# Designing a minibinder against an HK97 gp10 family phage protein

An arginine on one of this target's strands sits amid the binding site, with more arginines to one side and a leucine and an isoleucine to the other. The target is an HK97 gp10 family phage protein, and its partner is a helical minibinder of 63 residues.

Target sequence: MTSRSLIEVKGSAQLARSLRKAGASAKDLKAVNRKAAGLVVPAAQGQAPVRSGRLAKTIRAGATQKAGIVRAGRASVPYAGPIHWGWPGRHIKPHPYLADAAKTTEPAWVNLYENEIKRIIEQVQGI

Starting binder sequence: HLSLKEALNLLKRLMKQGIISAEVYDDAADEIKEEFKDGIRLTEADVRERAEFYRMVNKALEQ

Predicted complex (target, then binder):
Amino acid sequence: MTSRSLIEVKGSAQLARSLRKAGASAKDLKAVNRKAAGLVVPAAQGQAPVRSGRLAKTIRAGATQKAGIVRAGRASVPYAGPIHWGWPGRHIKPHPYLADAAKTTEPAWVNLYENEIKRIIEQVQGI
Amino acid sequence: HLSLKEALNLLKRLMKQGIISAEVYDDAADEIKEEFKDGIRLTEADVRERAEFYRMVNKALEQ
Repeated sequence: MTSRSLIEVKGSAQLARSLRKAGASAKDLKAVNRKAAGLVVPAAQGQAPVRSGRLAKTIRAGATQKAGIVRAGRASVPYAGPIHWGWPGRHIKPHPYLADAAKTTEPAWVNLYENEIKRIIEQVQGI
Repeated sequence: HLSLKEALNLLKRLMKQGIISAEVYDDAADEIKEEFKDGIRLTEADVRERAEFYRMVNKALEQ
């Protein structure tokens, strides 16, 4: 059973190559990844079980150079993974609030990747 | 609970010890800074968990 509560969002490899061809930095790509993950966060908060509201408050965006990260849970809210993936021994059915949020927001964050990459290329190249 | 400076210094020590890379340091530090900005208080164990999380995520994203 995985205790991880995260989902990855990323643009196409072609878009990433276009950024590098234009001379954009790894910091530029990481910033786009973070913005994309940020679009998912409100939707994930809305999908999270609302019993205490504490789980929703732990949902946050992070990023690496290769992907945006949406993660849930902190030490004080250790049940983020079990709720997402389910826990049959405790009769908890899966409620994949991060995956569902990423799926429902996909048109928006795909469009964000395209627009932000275009903007960064224009900025780097002075166009 | 650690101050932001103490948290980032802990991450820097992990990087200098070779436990995490400079890339993992940057990723974990960015999340920690955002958590502090949101008023979240972190223990030393929390900072180490963030380092390990981004170490594992970055490893999983390699070919």

That arginine is the target's R71. The binder's helix 2 presents acids to it and to K30, R34, R60 and R74, while helix 3 lies across the target's L6, T64 and I69. All structures and binding outcomes here are predictions from modeled interfaces, not measurements.

Each variant is built on and compared with the incumbent, the best design so far. Substitutions always refer to the binder.

## D27E/E35R/I40S

The binder bearing D27E/E35R/I40S is predicted to engage the target far less tightly than the incumbent, here the starting design. It has no reliable pose, leaving only the old contacts to reason from. D27 pairs with the target's K30, while E35 pairs with R60 and R74, and I40 touches R74. An arginine at 35 would face like charges, a plausible cause, though three simultaneous substitutions prevent assigning blame.

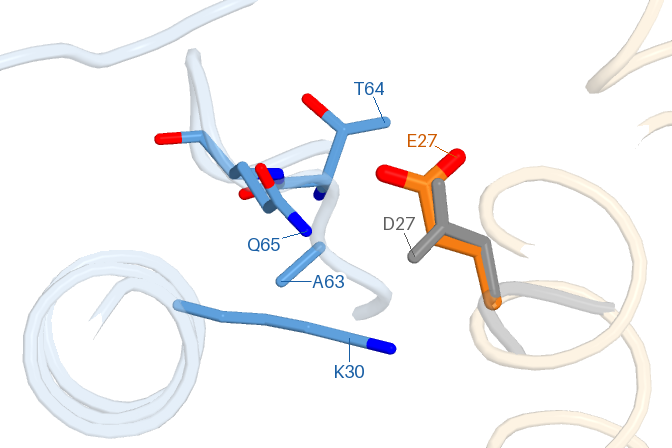
D27E overlaid on the earlier pose near K30 and T64, with the old side chain gray, the new one orange and target residues blue. These views use one predicted model apiece and draw its polar contacts as dashes; a bond that most other predictions lack is treated as absent in the text.

## E31Y/F53Y/Y54A

With E31Y/F53Y/Y54A in place, the binder is expected to underperform the incumbent badly, and its placement is uncertain. Tyrosine cannot reproduce E31's salt bridges to the target's R60 and R71. F53Y adds a hydroxyl to the ring resting on L6, I69 and R71, and Y54A removes the ring covering T64.

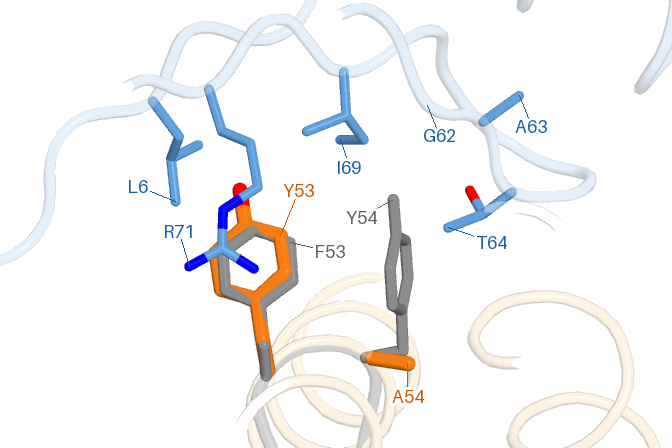
F53Y and Y54A overlaid on the earlier pose, with target L6, T64, I69 and R71.

## R48K/Y54F/L61A

In the model, R48K/Y54F/L61A appears to compromise binding severely. No trustworthy pose emerges. R48 has no steady target contact, so suspicion falls more naturally on the lost hydroxyl at 54 or the shortened side chain at 61, where leucine lies against the target's E8, K66 and A67.

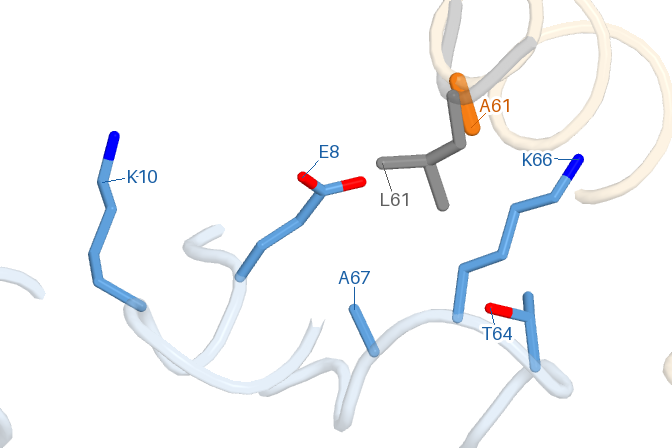
L61A beside target E8, T64, K66 and A67.

## E35D/R50N/L61Y

Introduced into this binder, E35D/R50N/L61Y is a large predicted improvement and becomes the incumbent. R50, in helix 3, crowds the target's R60, R71 and R74 with like charge. Neutral N50 instead hydrogen-bonds to R71. Y61 lies against T64 and K66 and adds hydrogen bonds to E8 and T64 that a leucine side chain cannot make.

The shorter D35 keeps the R74 salt bridge but gives up R60. Elsewhere, D46 gains a hydrogen bond to the target's A75 backbone, while contacts with Q65 and R34 loosen. Relieved repulsion and new hydrogen bonds probably outweigh these losses, although no substitution is isolated.

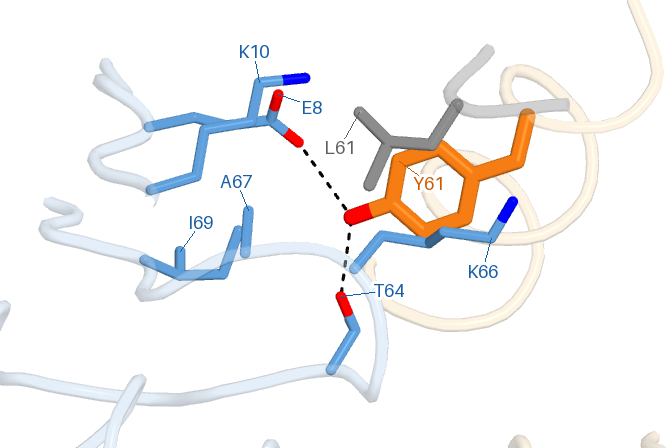
L61Y among target E8, T64, K66 and A67.

## D35M/N50D/Y61L

The binder bearing D35M/N50D/Y61L is computed to engage the target much less tightly than the incumbent. D50 forms an attractive-looking salt bridge with the target's R71. However, M35 trades the R74 salt bridge for simple contact with R60, and L61 keeps only its contact with K66. A new charge pair does not guarantee a net gain.

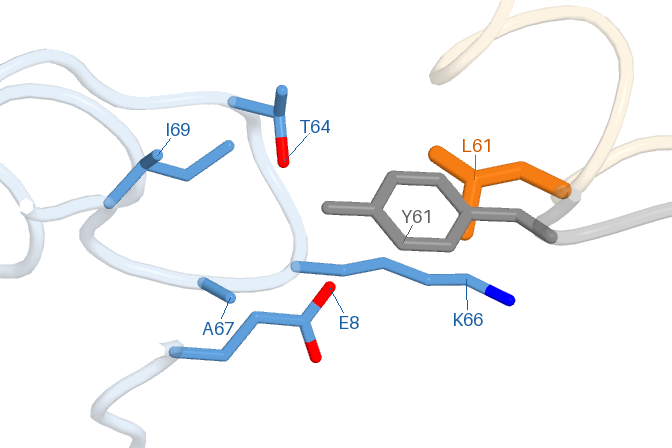
Y61L beside target E8, T64 and K66.

## F53D

With F53D in place, the binder is predicted to outbind the incumbent, and the substitution is carried forward. Phenylalanine, in helix 3, rests on the target's L6, I69 and R71. Aspartate instead forms salt bridges with R4 and R71. Nearby, Y54 picks up I69, and E49 loses its R71 salt bridge while gaining a hydrogen bond to the A75 backbone.

This substitution stands alone, so it earns the credit. A position that looks hydrophobic seems better used for pairing with the flanking arginines.

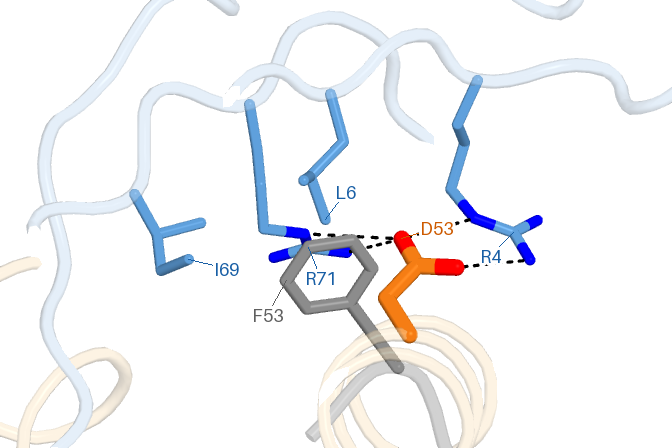
F53D with target R4, L6, I69 and R71.

## E31S/E34Q/E49R

E31S/E34Q/E49R appears to compromise modeled binding heavily. S31 retains only a hydrogen bond to the target's R71 in place of salt bridges to R60 and R71, and Q34 loses touch with R34. R49 hydrogen-bonds to S3 but brings positive charge beside R4, formerly its salt-bridge partner. N50's hydrogen bond also disappears. Removing so much acid from a basic site probably costs more than the rearranged contacts return.

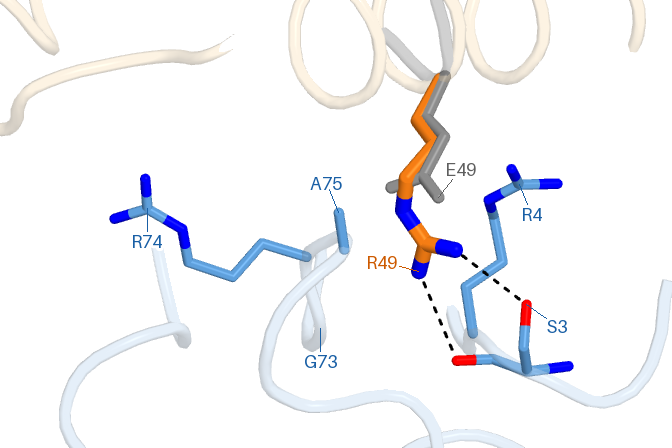
E49R near target S3, R4, R74 and A75.

## E52F

Introduced alone, E52F is a major setback for predicted binding. E52, in helix 3, only grazes the target's R4, and F52 finds no steady partner. Elsewhere, D53 gains contact with L6 and E31 loses packing against R60. These shifts do not explain so large a loss, though the acid may contribute longer-range attraction.

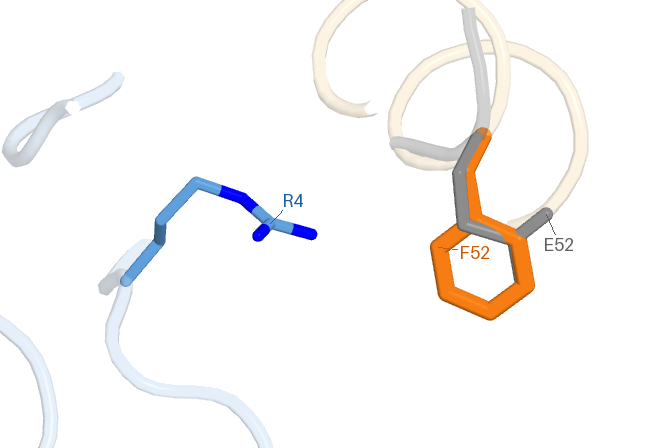
E52F near target R4.

## E23D/Y54F/Y61F

The binder bearing E23D/Y54F/Y61F is expected to engage the target far more weakly than the incumbent. Position 23 stays at the fringe, by the target's Q65, while both tyrosines lose their hydroxyls. F54 keeps T64 but leaves I69 and R71. F61 still fits against the target, yet cannot hydrogen-bond to E8 or T64. E31 also swaps its R60 salt bridge for one with R34. The hydroxyls may help hold helix 3 in position.

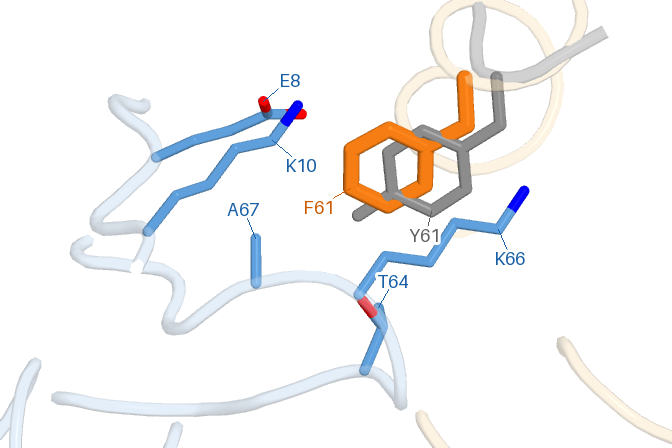
Y61F beside target E8, T64, K66 and A67.

## E23L/A45V/N58H

With E23L/A45V/N58H in place, the binder appears to outbind the incumbent in the model, and it takes over that role. In helix 3, V45 settles against the target's A75, which alanine only brushes, and H58 reaches T64, whereas N58 has no steady contact. L23 remains marginal at Q65, and E49 loses its hydrogen bond to the A75 backbone. Fuller packing is a reasonable explanation, but the credit belongs to the set.

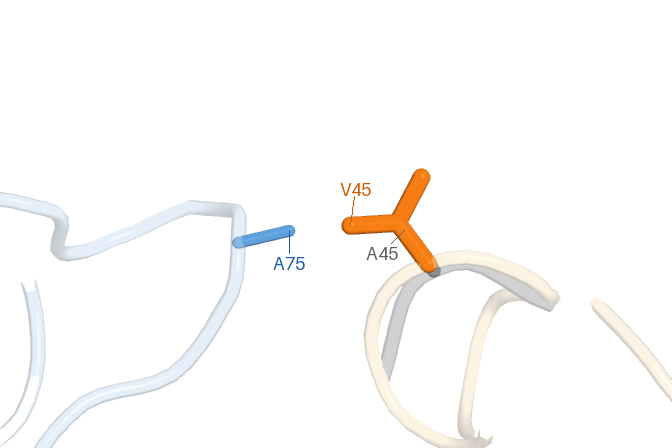
A45V beside target A75.

## D30Y/E31Q/T43M

By prediction, D30Y/E31Q/T43M compromises binding sharply and yields no dependable pose. It neutralizes neighboring acids in helix 2: D30, paired with the target's K30, and E31, paired with R60 and R71. Glutamine preserves roughly the shape of glutamate without the charge. Loop residue T43 only skims A75, making the acids the likelier explanation.

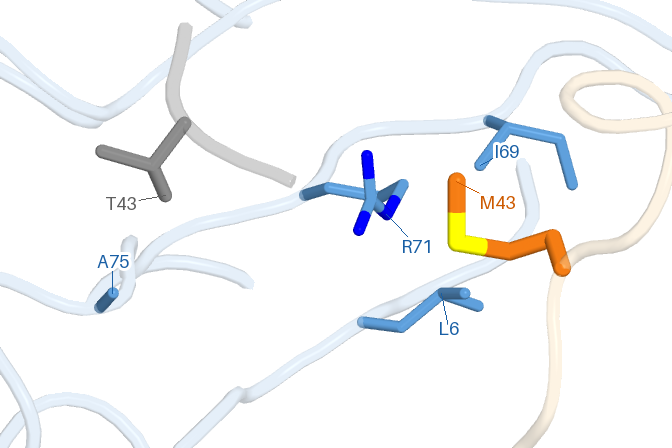
T43M overlaid on the earlier pose, with target R71 and A75.

## D30G/D53F/Y54F

Introduced together, D30G/D53F/Y54F is a large computed setback, with no convincing docked arrangement. G30 cannot pair with the target's K30 and may destabilize helix 2. D53F removes the acid between R4 and R71, undoing an earlier gain, while Y54F alters the side chain covering T64, I69 and R71.

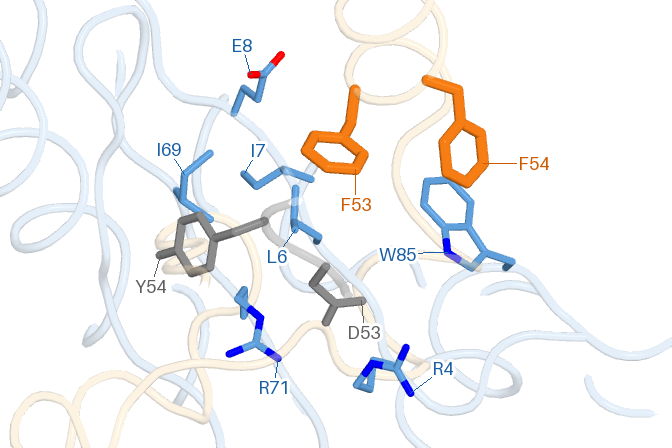
D53F and Y54F overlaid on the earlier pose, near target R4, L6, I69 and R71.

## D30L/D35K/Y61T

The binder bearing D30L/D35K/Y61T is predicted to engage the target much less tightly than the incumbent, and its pose is unresolved. Leucine removes a charge partner for the target's K30, and lysine would put like charge by R74. Threonine keeps a hydroxyl at 61 but is probably too short to reach E8 and T64 as tyrosine does.

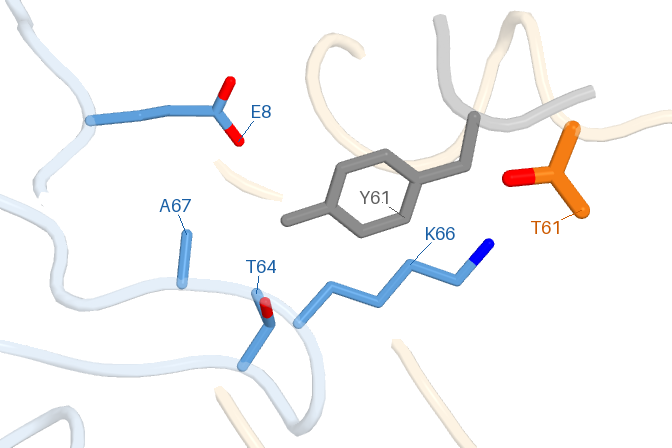
Y61T overlaid on the earlier pose, near target E8, T64 and K66.

## I40T/L42A/E52N

With I40T/L42A/E52N in place, the binder is modeled to underperform the incumbent, plainly but not drastically. Loop residues I40 and L42 lie just within reach of the target's R74. T40 stays there, A42 withdraws, and N52 loses the faint contact with R4. D53 also loses packing against R4, while Y54 gains a hydrogen bond to the A63 backbone. These small shifts offer no clear explanation, though the lost acid or a less well supported loop may matter.

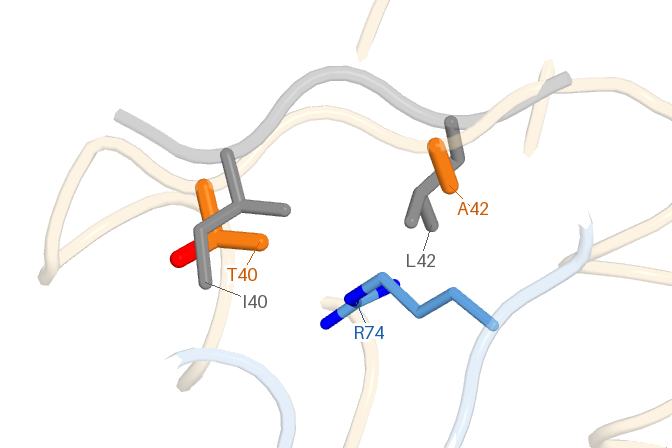
I40T and L42A near target R74.

## D46L/E49W/Y61W

D46L/E49W/Y61W appears to compromise predicted binding greatly, leaving no credible pose. Leucine cannot replace D46's hydrogen bond to the target's A75 backbone, and tryptophan cannot replace E49's salt bridge with R4. W61 offers a larger ring without tyrosine's hydroxyl. Bulk seems a poor exchange for these polar contacts.

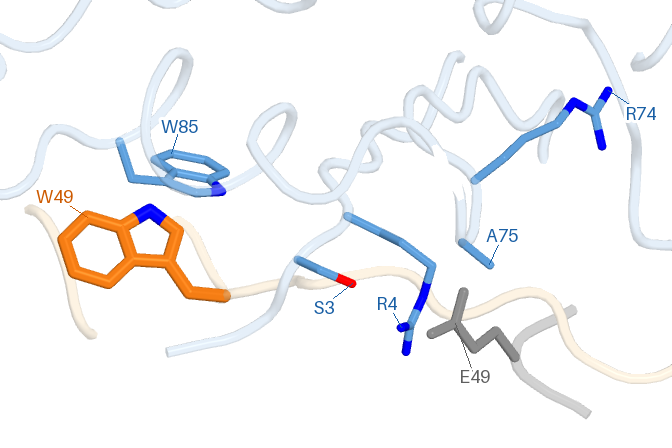
E49W overlaid on the earlier pose, near target S3, R4, R74 and A75.

## E31R/I40L/Y54F

Introduced into this binder, E31R/I40L/Y54F is a steep predicted setback, again without a reliable pose. I40L is a mild change at the edge of the target's R74, and Y54F removes a hydroxyl near T64, I69 and R71. The leading suspect is E31R, which would turn attraction to R60 and R71 into repulsion.

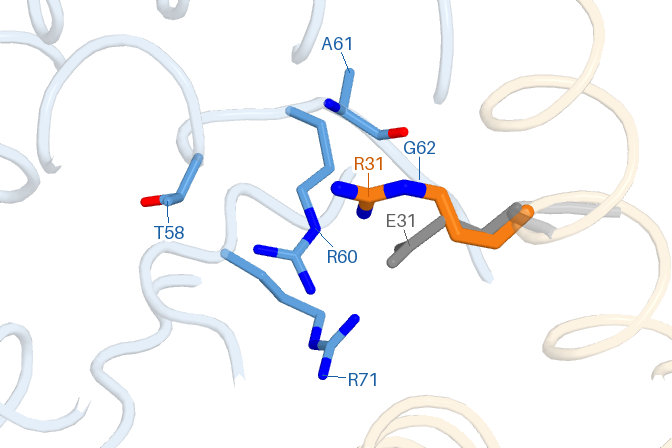
E31R overlaid on the earlier pose, beside target R60 and R71.

## The final design

The best design carries E23L/E35D/A45V/R50N/F53D/N58H/L61Y. Its interface is modeled with confidence, and it is predicted to bind far better than the starting design.

Final binder sequence: HLSLKEALNLLKRLMKQGIISALVYDDAADEIKEDFKDGIRLTEVDVRENAEDYRMVHKAYEQ

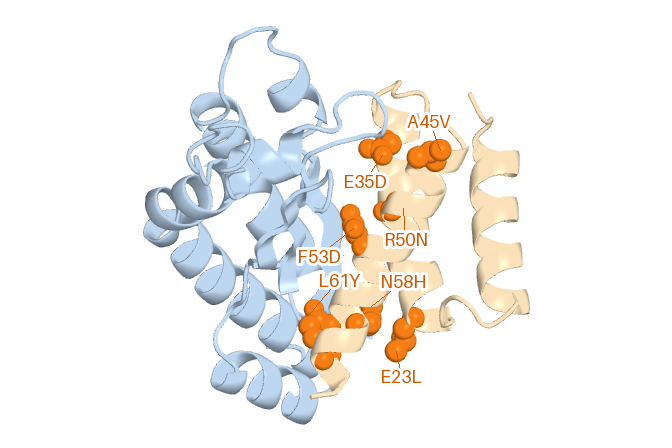
The final complex, with the target pale blue, the binder pale orange and side chains that differ from the start as orange spheres.

## What this target wants

The predictions favor acids facing the target's basic residues: binder D27 and D30 at K30, E31 at R60 and R71, D35 at R74, E49 at R4, and D53 between R4 and R71. Neutral, polar N50 and D46 add hydrogen bonds to R71 and the A75 backbone, respectively.

Along helix 3, they favor V45 against the target's A75, V57 over L6 and I69, H58 against T64, and tyrosines at 54 and 61. Y54 covers T64, I69 and R71, while Y61 hydrogen-bonds to E8 and T64.

They disfavor positive charge at binder positions 31, 35, 49 and 50, stripping acids from helix 2, and replacing either tyrosine, even with phenylalanine. Most of these preferences are inferred from grouped substitutions. The firmest concern neighboring positions, where the predictions favor aspartate over phenylalanine at 53, and glutamate over phenylalanine at 52 despite its faint contact with the target.